# Designing a minibinder against a trigger factor C-terminal domain-containing protein

The target was a trigger factor C-terminal domain-containing protein from the Patescibacteria group.

Target sequence: MDQTQLQQNIVKELGLEELNEGTQKEILAKMTESVLKRITVNVLEKLSEPDLNEFEKMQQAGNAEAVDNFLKSKIENYEQVVQDTIIQFKEEMKDTIQTLKKDLV

Starting binder: RKEKKKAEEAKKRRNDDGGGSSVDSIAKALMKILDKKEKKSDKKIRPKVSEENVEKVLEIMFKRVGKKIIDILYSPKQ

The predicted pose of the binder on its target:
Amino acid sequence: MDQTQLQQNIVKELGLEELNEGTQKEILAKMTESVLKRITVNVLEKLSEPDLNEFEKMQQAGNAEAVDNFLKSKIENYEQVVQDTIIQFKEEMKDTIQTLKKDLV
Amino acid sequence: RKEKKKAEEAKKRRNDDGGGSSVDSIAKALMKILDKKEKKSDKKIRPKVSEENVEKVLEIMFKRVGKKIIDILYSPKQ
């Protein structure tokens, strides 16, 4: 699926069709950044203080695969934490946009 | 005073901020909400990661979960 089709899918699902393409891209980029930070919070909150210290040393080495293996070993349901965070964020955005459209129309 | 107010209202209408610009108001409000959510997350990350490493941590996390973000966020259902 090409990038244009992906953008159209999420724009339609969120109800942002009436915004110009530049604004749509800006919102989507901001959403991606926001959900990434929320995932990072949720993941880091599951690490003990010694594990946080090890994570920080490992990420400084720049080995993304080693970091991933470390997180998977320390967080029992790591993949589910990531997936659930994204799903919840998306539902929050849908509700937020619907509320804004009702209040601003 | 009245002339200045009149000129500012004319600029608003020329920029079409009226009824046809309600979609721009939605976009502005949404971006403000996203900024607040991001700021809240920043406050939670800050005590867990050295300030000098925050950007690197986020870069590494994106390399690991970025595809999943795109797949789920852009998916019509899941």

Every structure and binding effect described here was computed, not measured.

## Binder helix 2 and the middle of helix 3

The first candidate made the binder replacements L30E+L34F+K68Q. L30 had rested on target I27, I97 and L100, L34 on target K30, M31 and M93, and K68 had paired with target E79. Predicted binding fell sharply. E30 lost target I27, F34 added I27 and F89, and Q68 hydrogen-bonded to E79. Putting a charge in a greasy patch was probably costly, though that replacement was not isolated.

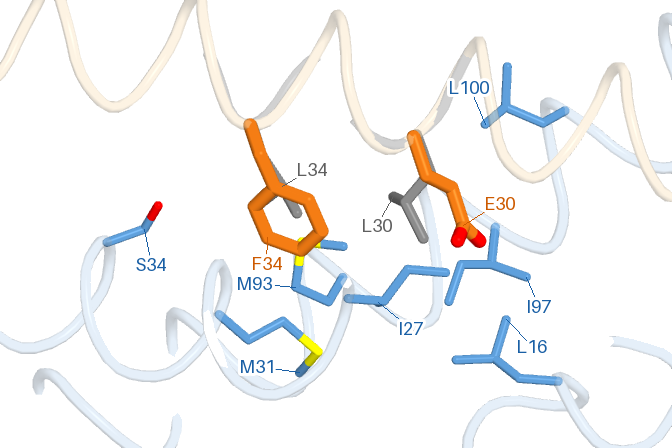
L30E and L34F near target I27, M31, M93 and L100, with old side chains gray, new ones orange and target residues blue. Dashes in these pictures mark polar contacts in a single prediction; some don't hold up in repeat predictions, and the text doesn't count them.

Next came K56R+I69M+Q78K. K56 had touched target Q59, I69 had sat among target V35, L36, I39 and I86, and Q78 had grazed target I87. The computed change in binding was negligible. R56 kept its partner, M69 added target T32, and K78 made no lasting contact. Flexible, nonpolar methionine seemed an adequate stand-in for isoleucine.

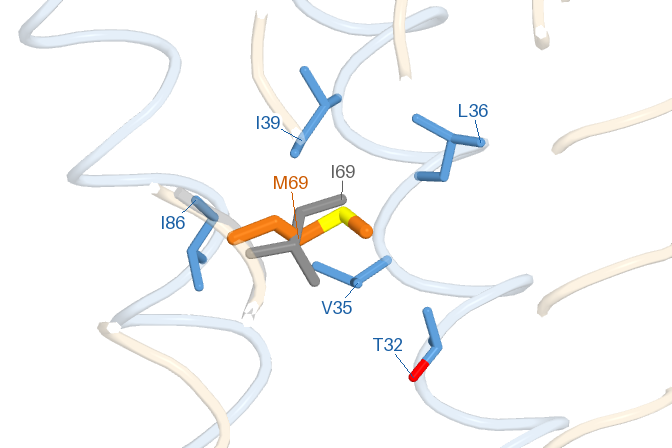
I69M among target T32, V35, L36, I39 and I86.

L30W+I69R+Y74F changed the nonpolar contacts at binder positions 30 and 69, plus a tyrosine lying against target L6, Q7 and I10. Affinity was estimated to be far below that of the incumbent, still the starting design. The binder could not be placed reliably, so contacts offered no explanation. Tryptophan's bulk and a buried arginine were both plausible causes.

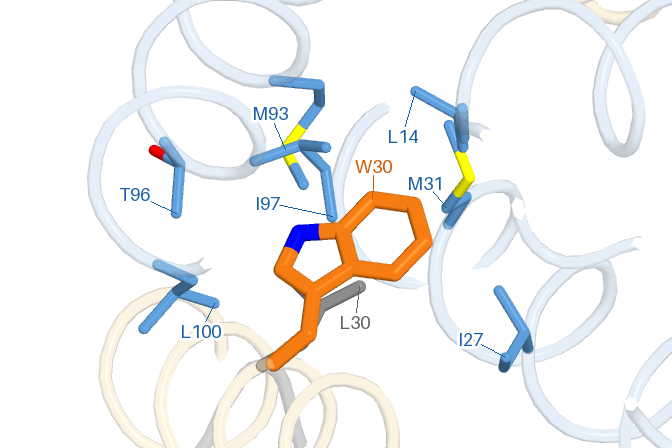
L30W near target I27, M31, M93, I97 and L100.

In I33E+L34M+F62I, I33 had touched target T96 and L100, L34 the target's M31 and M93, and F62 target L36. The set was predicted to reduce affinity. M34 and I62 kept the same partners, while E33 lost target L100, suggesting that glutamate covered this nonpolar surface poorly.

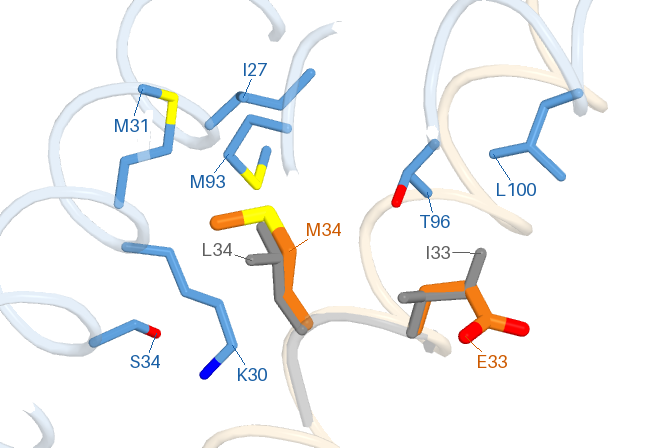
L34M and I33E beside target M31, M93, T96 and L100.

L34Y+K68F+I69Y put rings where L34 had met target M31, K68 target E79 and V82, and I69 the cluster around target L36. In the model, it badly underperformed the incumbent. Y34 lost target M31 while gaining F89, F68 added Q83, and Y69 kept only V35. The tyrosines may have been too large for sites that suited aliphatic side chains.

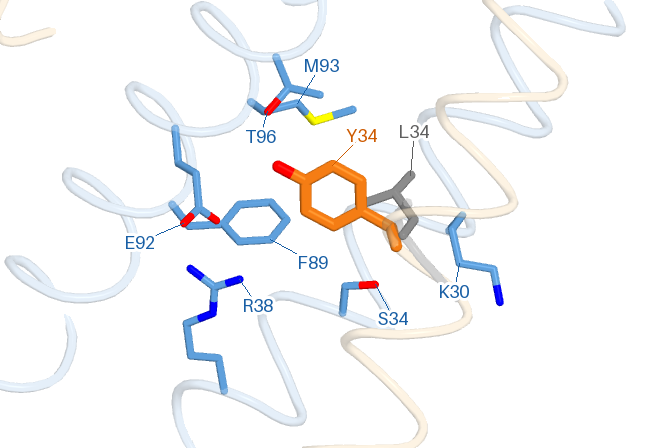
L34Y near target K30, S34, F89 and M93.

## Around target K37, the G62 loop and I27

E38A+I60M followed. E38 had formed salt bridges with target K30 and K37 but sat near the like-charged E33, while I60 had touched target Q59, G62, A64 and V67. Predicted binding went up, and this became the incumbent. A38 only brushed the target, M60 added target N63, and binder L34 and Y74 gained hydrogen bonds to target S34 and T32, respectively. Less repulsion, better reach along the loop, or both could have helped.

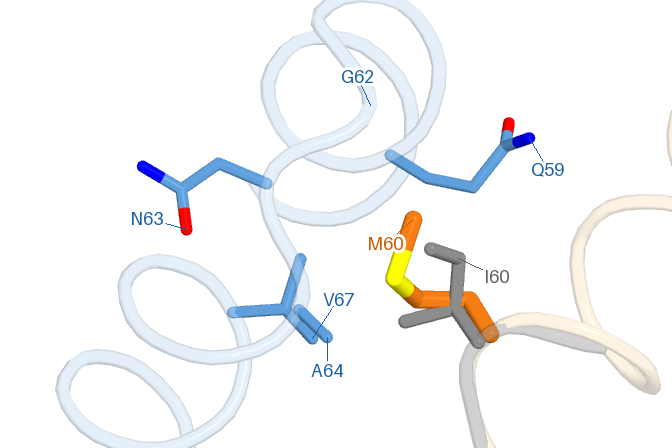
I60M against target Q59, G62, N63, A64 and V67.

On that background, L30F+D42E+M60P altered the leucine beside target L16 and I27, the aspartate paired with target K37, and the new methionine. The computed change was a large decrease in binding. F30 traded target L16 for M31, M93 and T96, E42 kept the salt bridge, and P60 touched only target A64 and D68. Proline, lacking a backbone NH, probably disturbed helix 3.

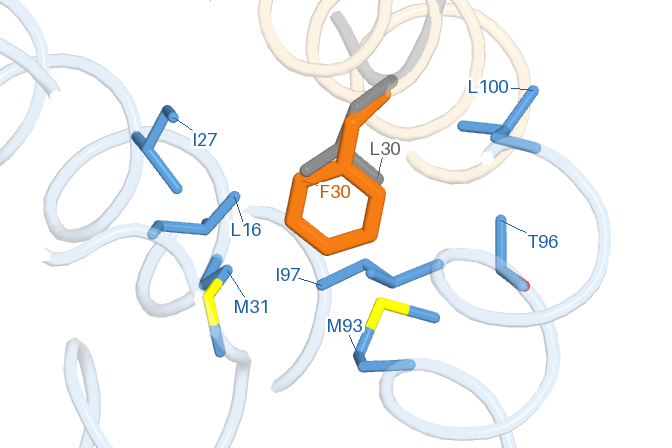
L30F among target L16, I27, M31, M93 and T96.

L30F+F62Y revisited that leucine along with the phenylalanine on target L36. Estimated affinity was close to the incumbent's. F30 made the same contacts as in the previous candidate, and Y62 stayed on target L36. Phenylalanine thus looked tolerable at position 30, pointing to M60P or D42E for the earlier drop.

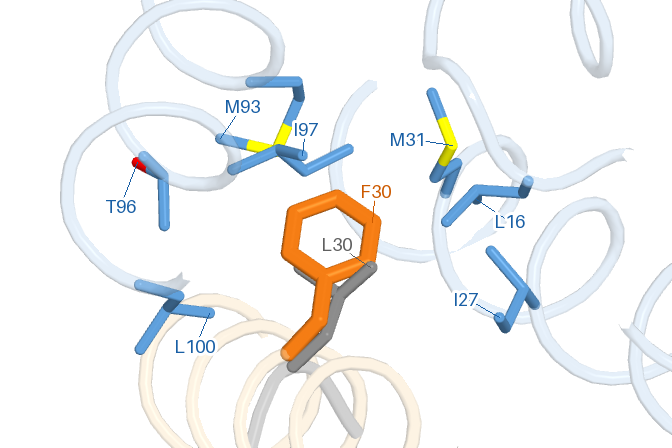
L30F with target I27, M93, I97 and L100.

## The target's M31 patch and the binder's helix 2–3 junction

In L34F+N53D, L34 had lain against target K30, M31 and M93, and N53 had hydrogen-bonded to target E56. The pair was modelled as affinity-reducing. F34 added target F89, while D53 found a hydrogen bond to target Q60 but put a negative charge beside E56. Repulsion was a likely cost, and the ring may have contributed, since binder I33 lost target T96.

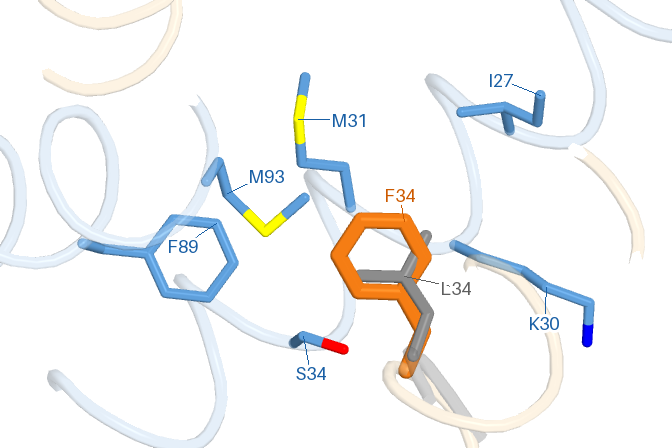
L34F beside target K30, M31, F89 and M93.

L30N+L34R+N53L replaced both leucines facing the target's I27 and M31 patch, plus the asparagine bonded to target E56. The candidate was predicted to fall far short of the incumbent. The binder shifted, with N30 scarcely making contact, R34 near the positive target K30, and L53 against target L44, L52 and E56. Polar side chains had probably loosened helix 2's hydrophobic anchor.

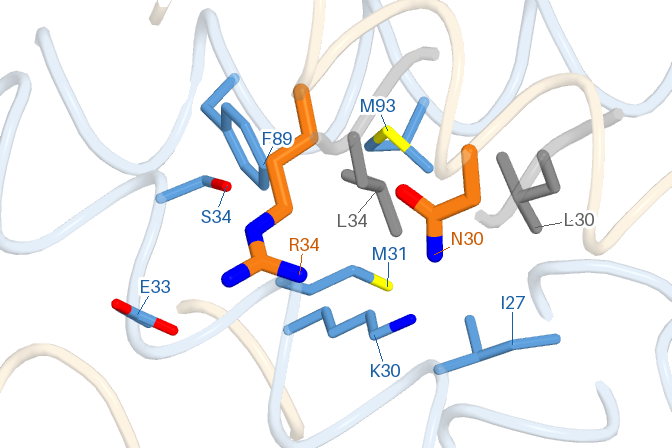
L30N and L34R near target I27, K30, M31 and M93.

With L34Y+K44V+Y74F, the old contacts were L34 on the target's methionines, K44 on target V41, and Y74 on target L6, I10 and L28, with a hydrogen bond to T32. Modelled binding went down. Y34 added target F89 and V44 added E45, but F74 kept only I10. Losing the hydroxyl at 74 may have mattered, as may the bulk at 34.

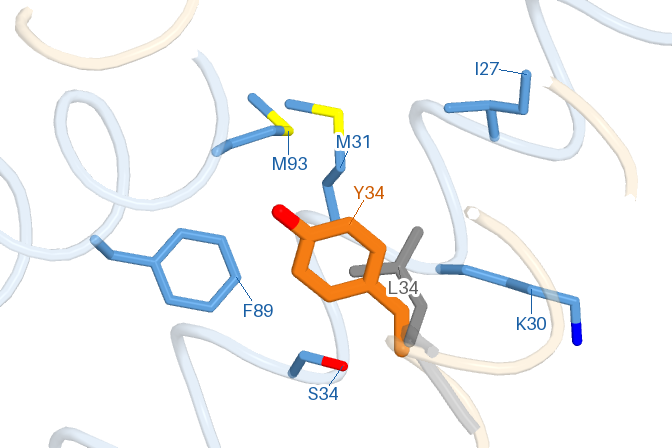
L34Y among target K30, M31, S34, F89 and M93.

D42E+K48T changed the partner of target K37 and a lysine stretched across target L44, E45 and L52. The predicted effect was a decrease in binding. E42 retained the salt bridge, T48 lost target E45, and binder Y74 lost its hydrogen bond to target T32. Threonine was perhaps too short, although D42E could not be cleared.

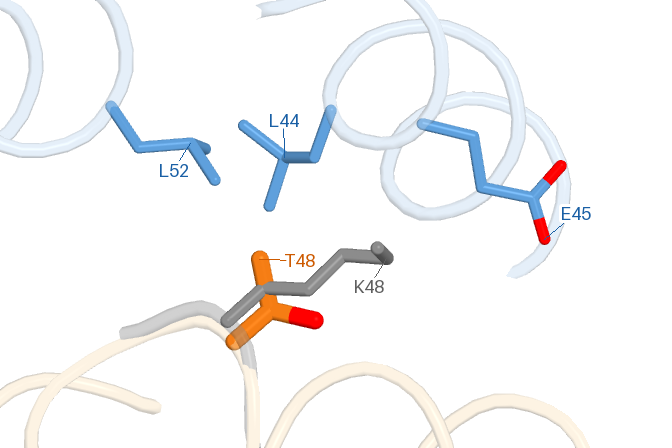
K48T beside target L44, E45 and L52.

L30M+L34Y+K56F involved the leucines on the target's I27 and M31 patch and a lysine skimming target Q59. Affinity was estimated to be lower than the incumbent's. M30 held only target I97, Y34 added F89, and F56 settled on Q59. Binder I33 and K37 also lost contacts, so poorer packing along helix 2 seemed the likeliest cause.

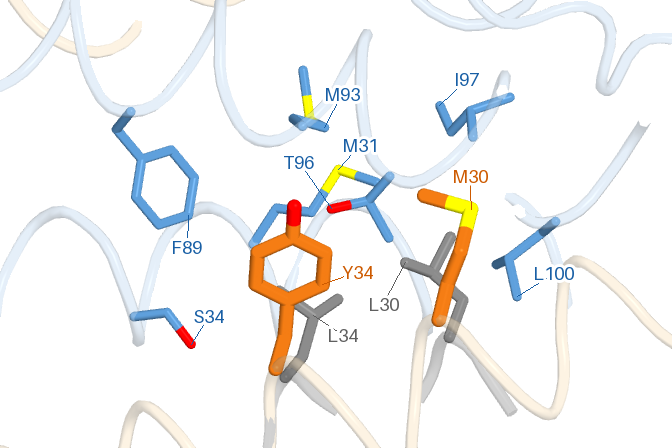
L34Y and L30M near target M31, F89, M93 and I97.

## Charged edges and the face of helix 3

Then came M31K+D42T+R64V. Binder M31 had touched target T23, E26, I27 and K30, and D42 had paired with target K37. R64 had bridged target D68 and E79 while lying near the positive K72. The set was predicted to enhance affinity and was carried forward. K31 formed a salt bridge with target E26, T42 hydrogen-bonded to target K37, and V64 nestled against target A64, V67 and D68. The new charge pair and relief of repulsion plausibly outweighed the lost salt bridges, but no replacement could be credited alone.

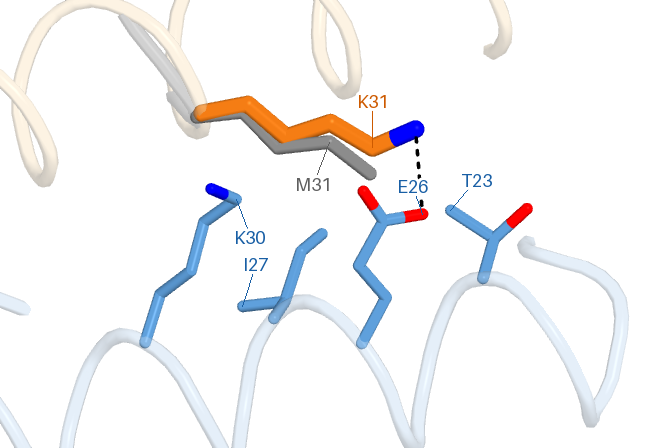
M31K beside target T23, E26, I27 and K30.

In F62L+S75G+K77I, F62 had touched target L36, S75 had a backbone hydrogen bond with target K90, and K77 had no stable partner. In the model, it performed like the incumbent. L62 kept its contact, G75 only grazed the target, and I77 stayed free. Covering target L36 apparently did not require a ring.

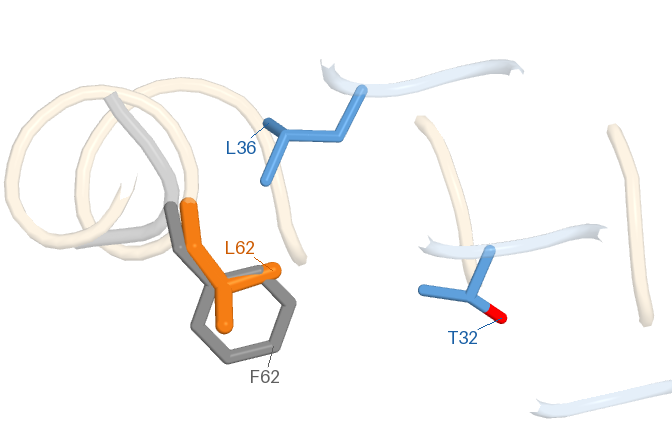
F62L near target T32 and L36.

E3R+L58I+K68F changed a helix 1 residue with no lasting contact, a leucine on target K37 and T40, and the lysine paired with target E79. Predicted binding rose, making this the incumbent. R3 remained unengaged, I58 touched target L36 and K37, and F68 lay across target E79, V82 and Q83. Ring packing may have been worth more than an exposed salt bridge, though its share was not isolated. The earlier loss involving K68F now looked more attributable to the accompanying tyrosines.

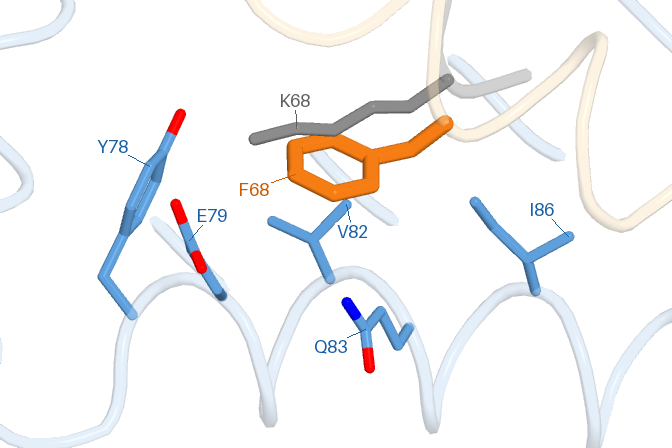
K68F against target Y78, E79, V82, Q83 and I86.

## The start of helix 2 and the end of helix 3

In I26V+L30I+I72F, I26 had touched target L100, K101 and L104, and L30 target I27, I97 and L100. I72 had met target Q83 and I86, with a backbone hydrogen bond to K90. Computed binding showed essentially no change. V26 kept its partners, I30 lost target L100, and F72 lost the hydrogen bond. Staying hydrophobic seemingly preserved enough packing.

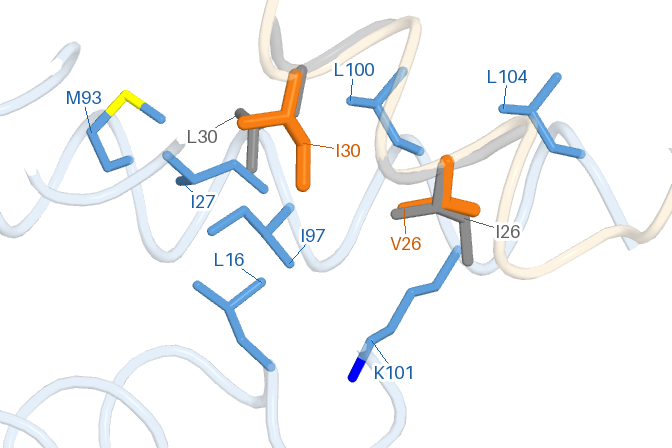
L30I and I26V near target I27, I97, L100 and L104.

I26V+I72F changed the same contacts with target L104 and I86 while leaving binder L30 alone. Estimated affinity was again near the incumbent's. V26 lost target K101, and F72 added target I87 but lacked the bond to K90. The comparison suggested that L30I had made little difference.

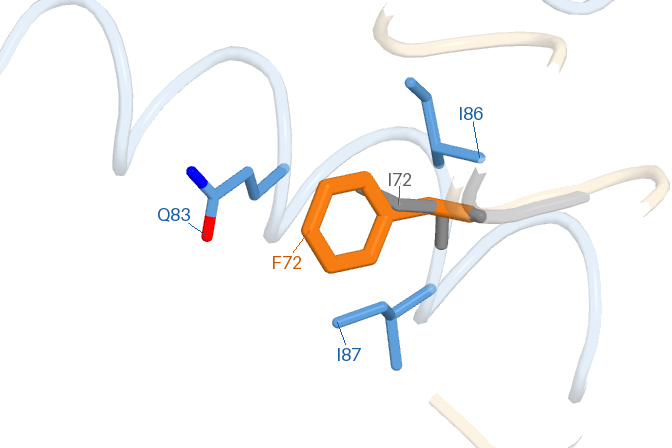
I72F beside target Q83, I86 and I87.

In A38G+L73Q+K77R, A38 had brushed target E33, S34 and K37, L73 had packed against target M31, F89 and K90, and K77 had grazed target E13. The combination was predicted to reduce affinity. G38 and Q73 made only glancing contacts, while R77 paired with target E91. Lost leucine packing and glycine's poor helix propensity probably outweighed that salt bridge.

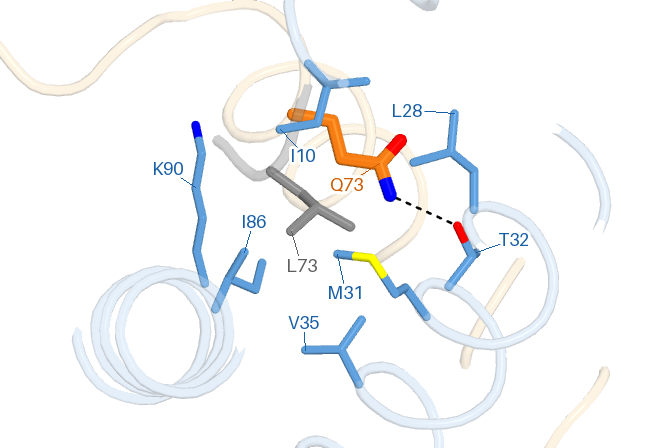
L73Q among target I10, L28, M31, T32 and K90.

## The interface as a whole

The best design carried E3R+M31K+E38A+D42T+L58I+I60M+R64V+K68F. It had a confidently modelled interface and was predicted to bind far better than the start.

Final binder: RKRKKKAEEAKKRRNDDGGGSSVDSIAKALKKILDKKAKKSTKKIRPKVSEENVEKVIEMMFKVVGKFIIDILYSPKQ

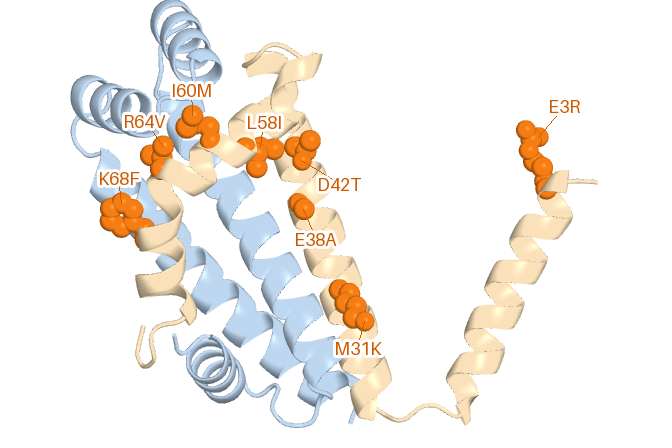
The final complex, with the target pale blue, the binder pale orange and side chains that differ from the start as orange spheres.

On binder helix 2, the predictions favored a nonpolar stripe at positions 26, 30, 33 and 34, covering target I27, M31, M93, I97 and L100. Position 26 accepted valine, and 30 accepted isoleucine or phenylalanine. Leucine was safest at 34, since every candidate replacing it lost ground, although always with other replacements present.

On helix 3, they favored hydrophobic side chains at binder positions 58, 60, 64, 68, 69 and 73, with some latitude at 62 and 72. The preferred polar contacts joined binder K31 to target E26, T42 to target K37, N53 to target E56, and Y74 to target T32, alongside a small alanine at binder position 38 and a long lysine at 48.

They disfavored combinations that put polar or charged groups at binder positions 30, 33, 34, 69 or 73, an acid beside target E56, or proline or glycine within the contacting helices. Salt bridges alone were a poor guide, as every candidate with a predicted gain gave one up somewhere.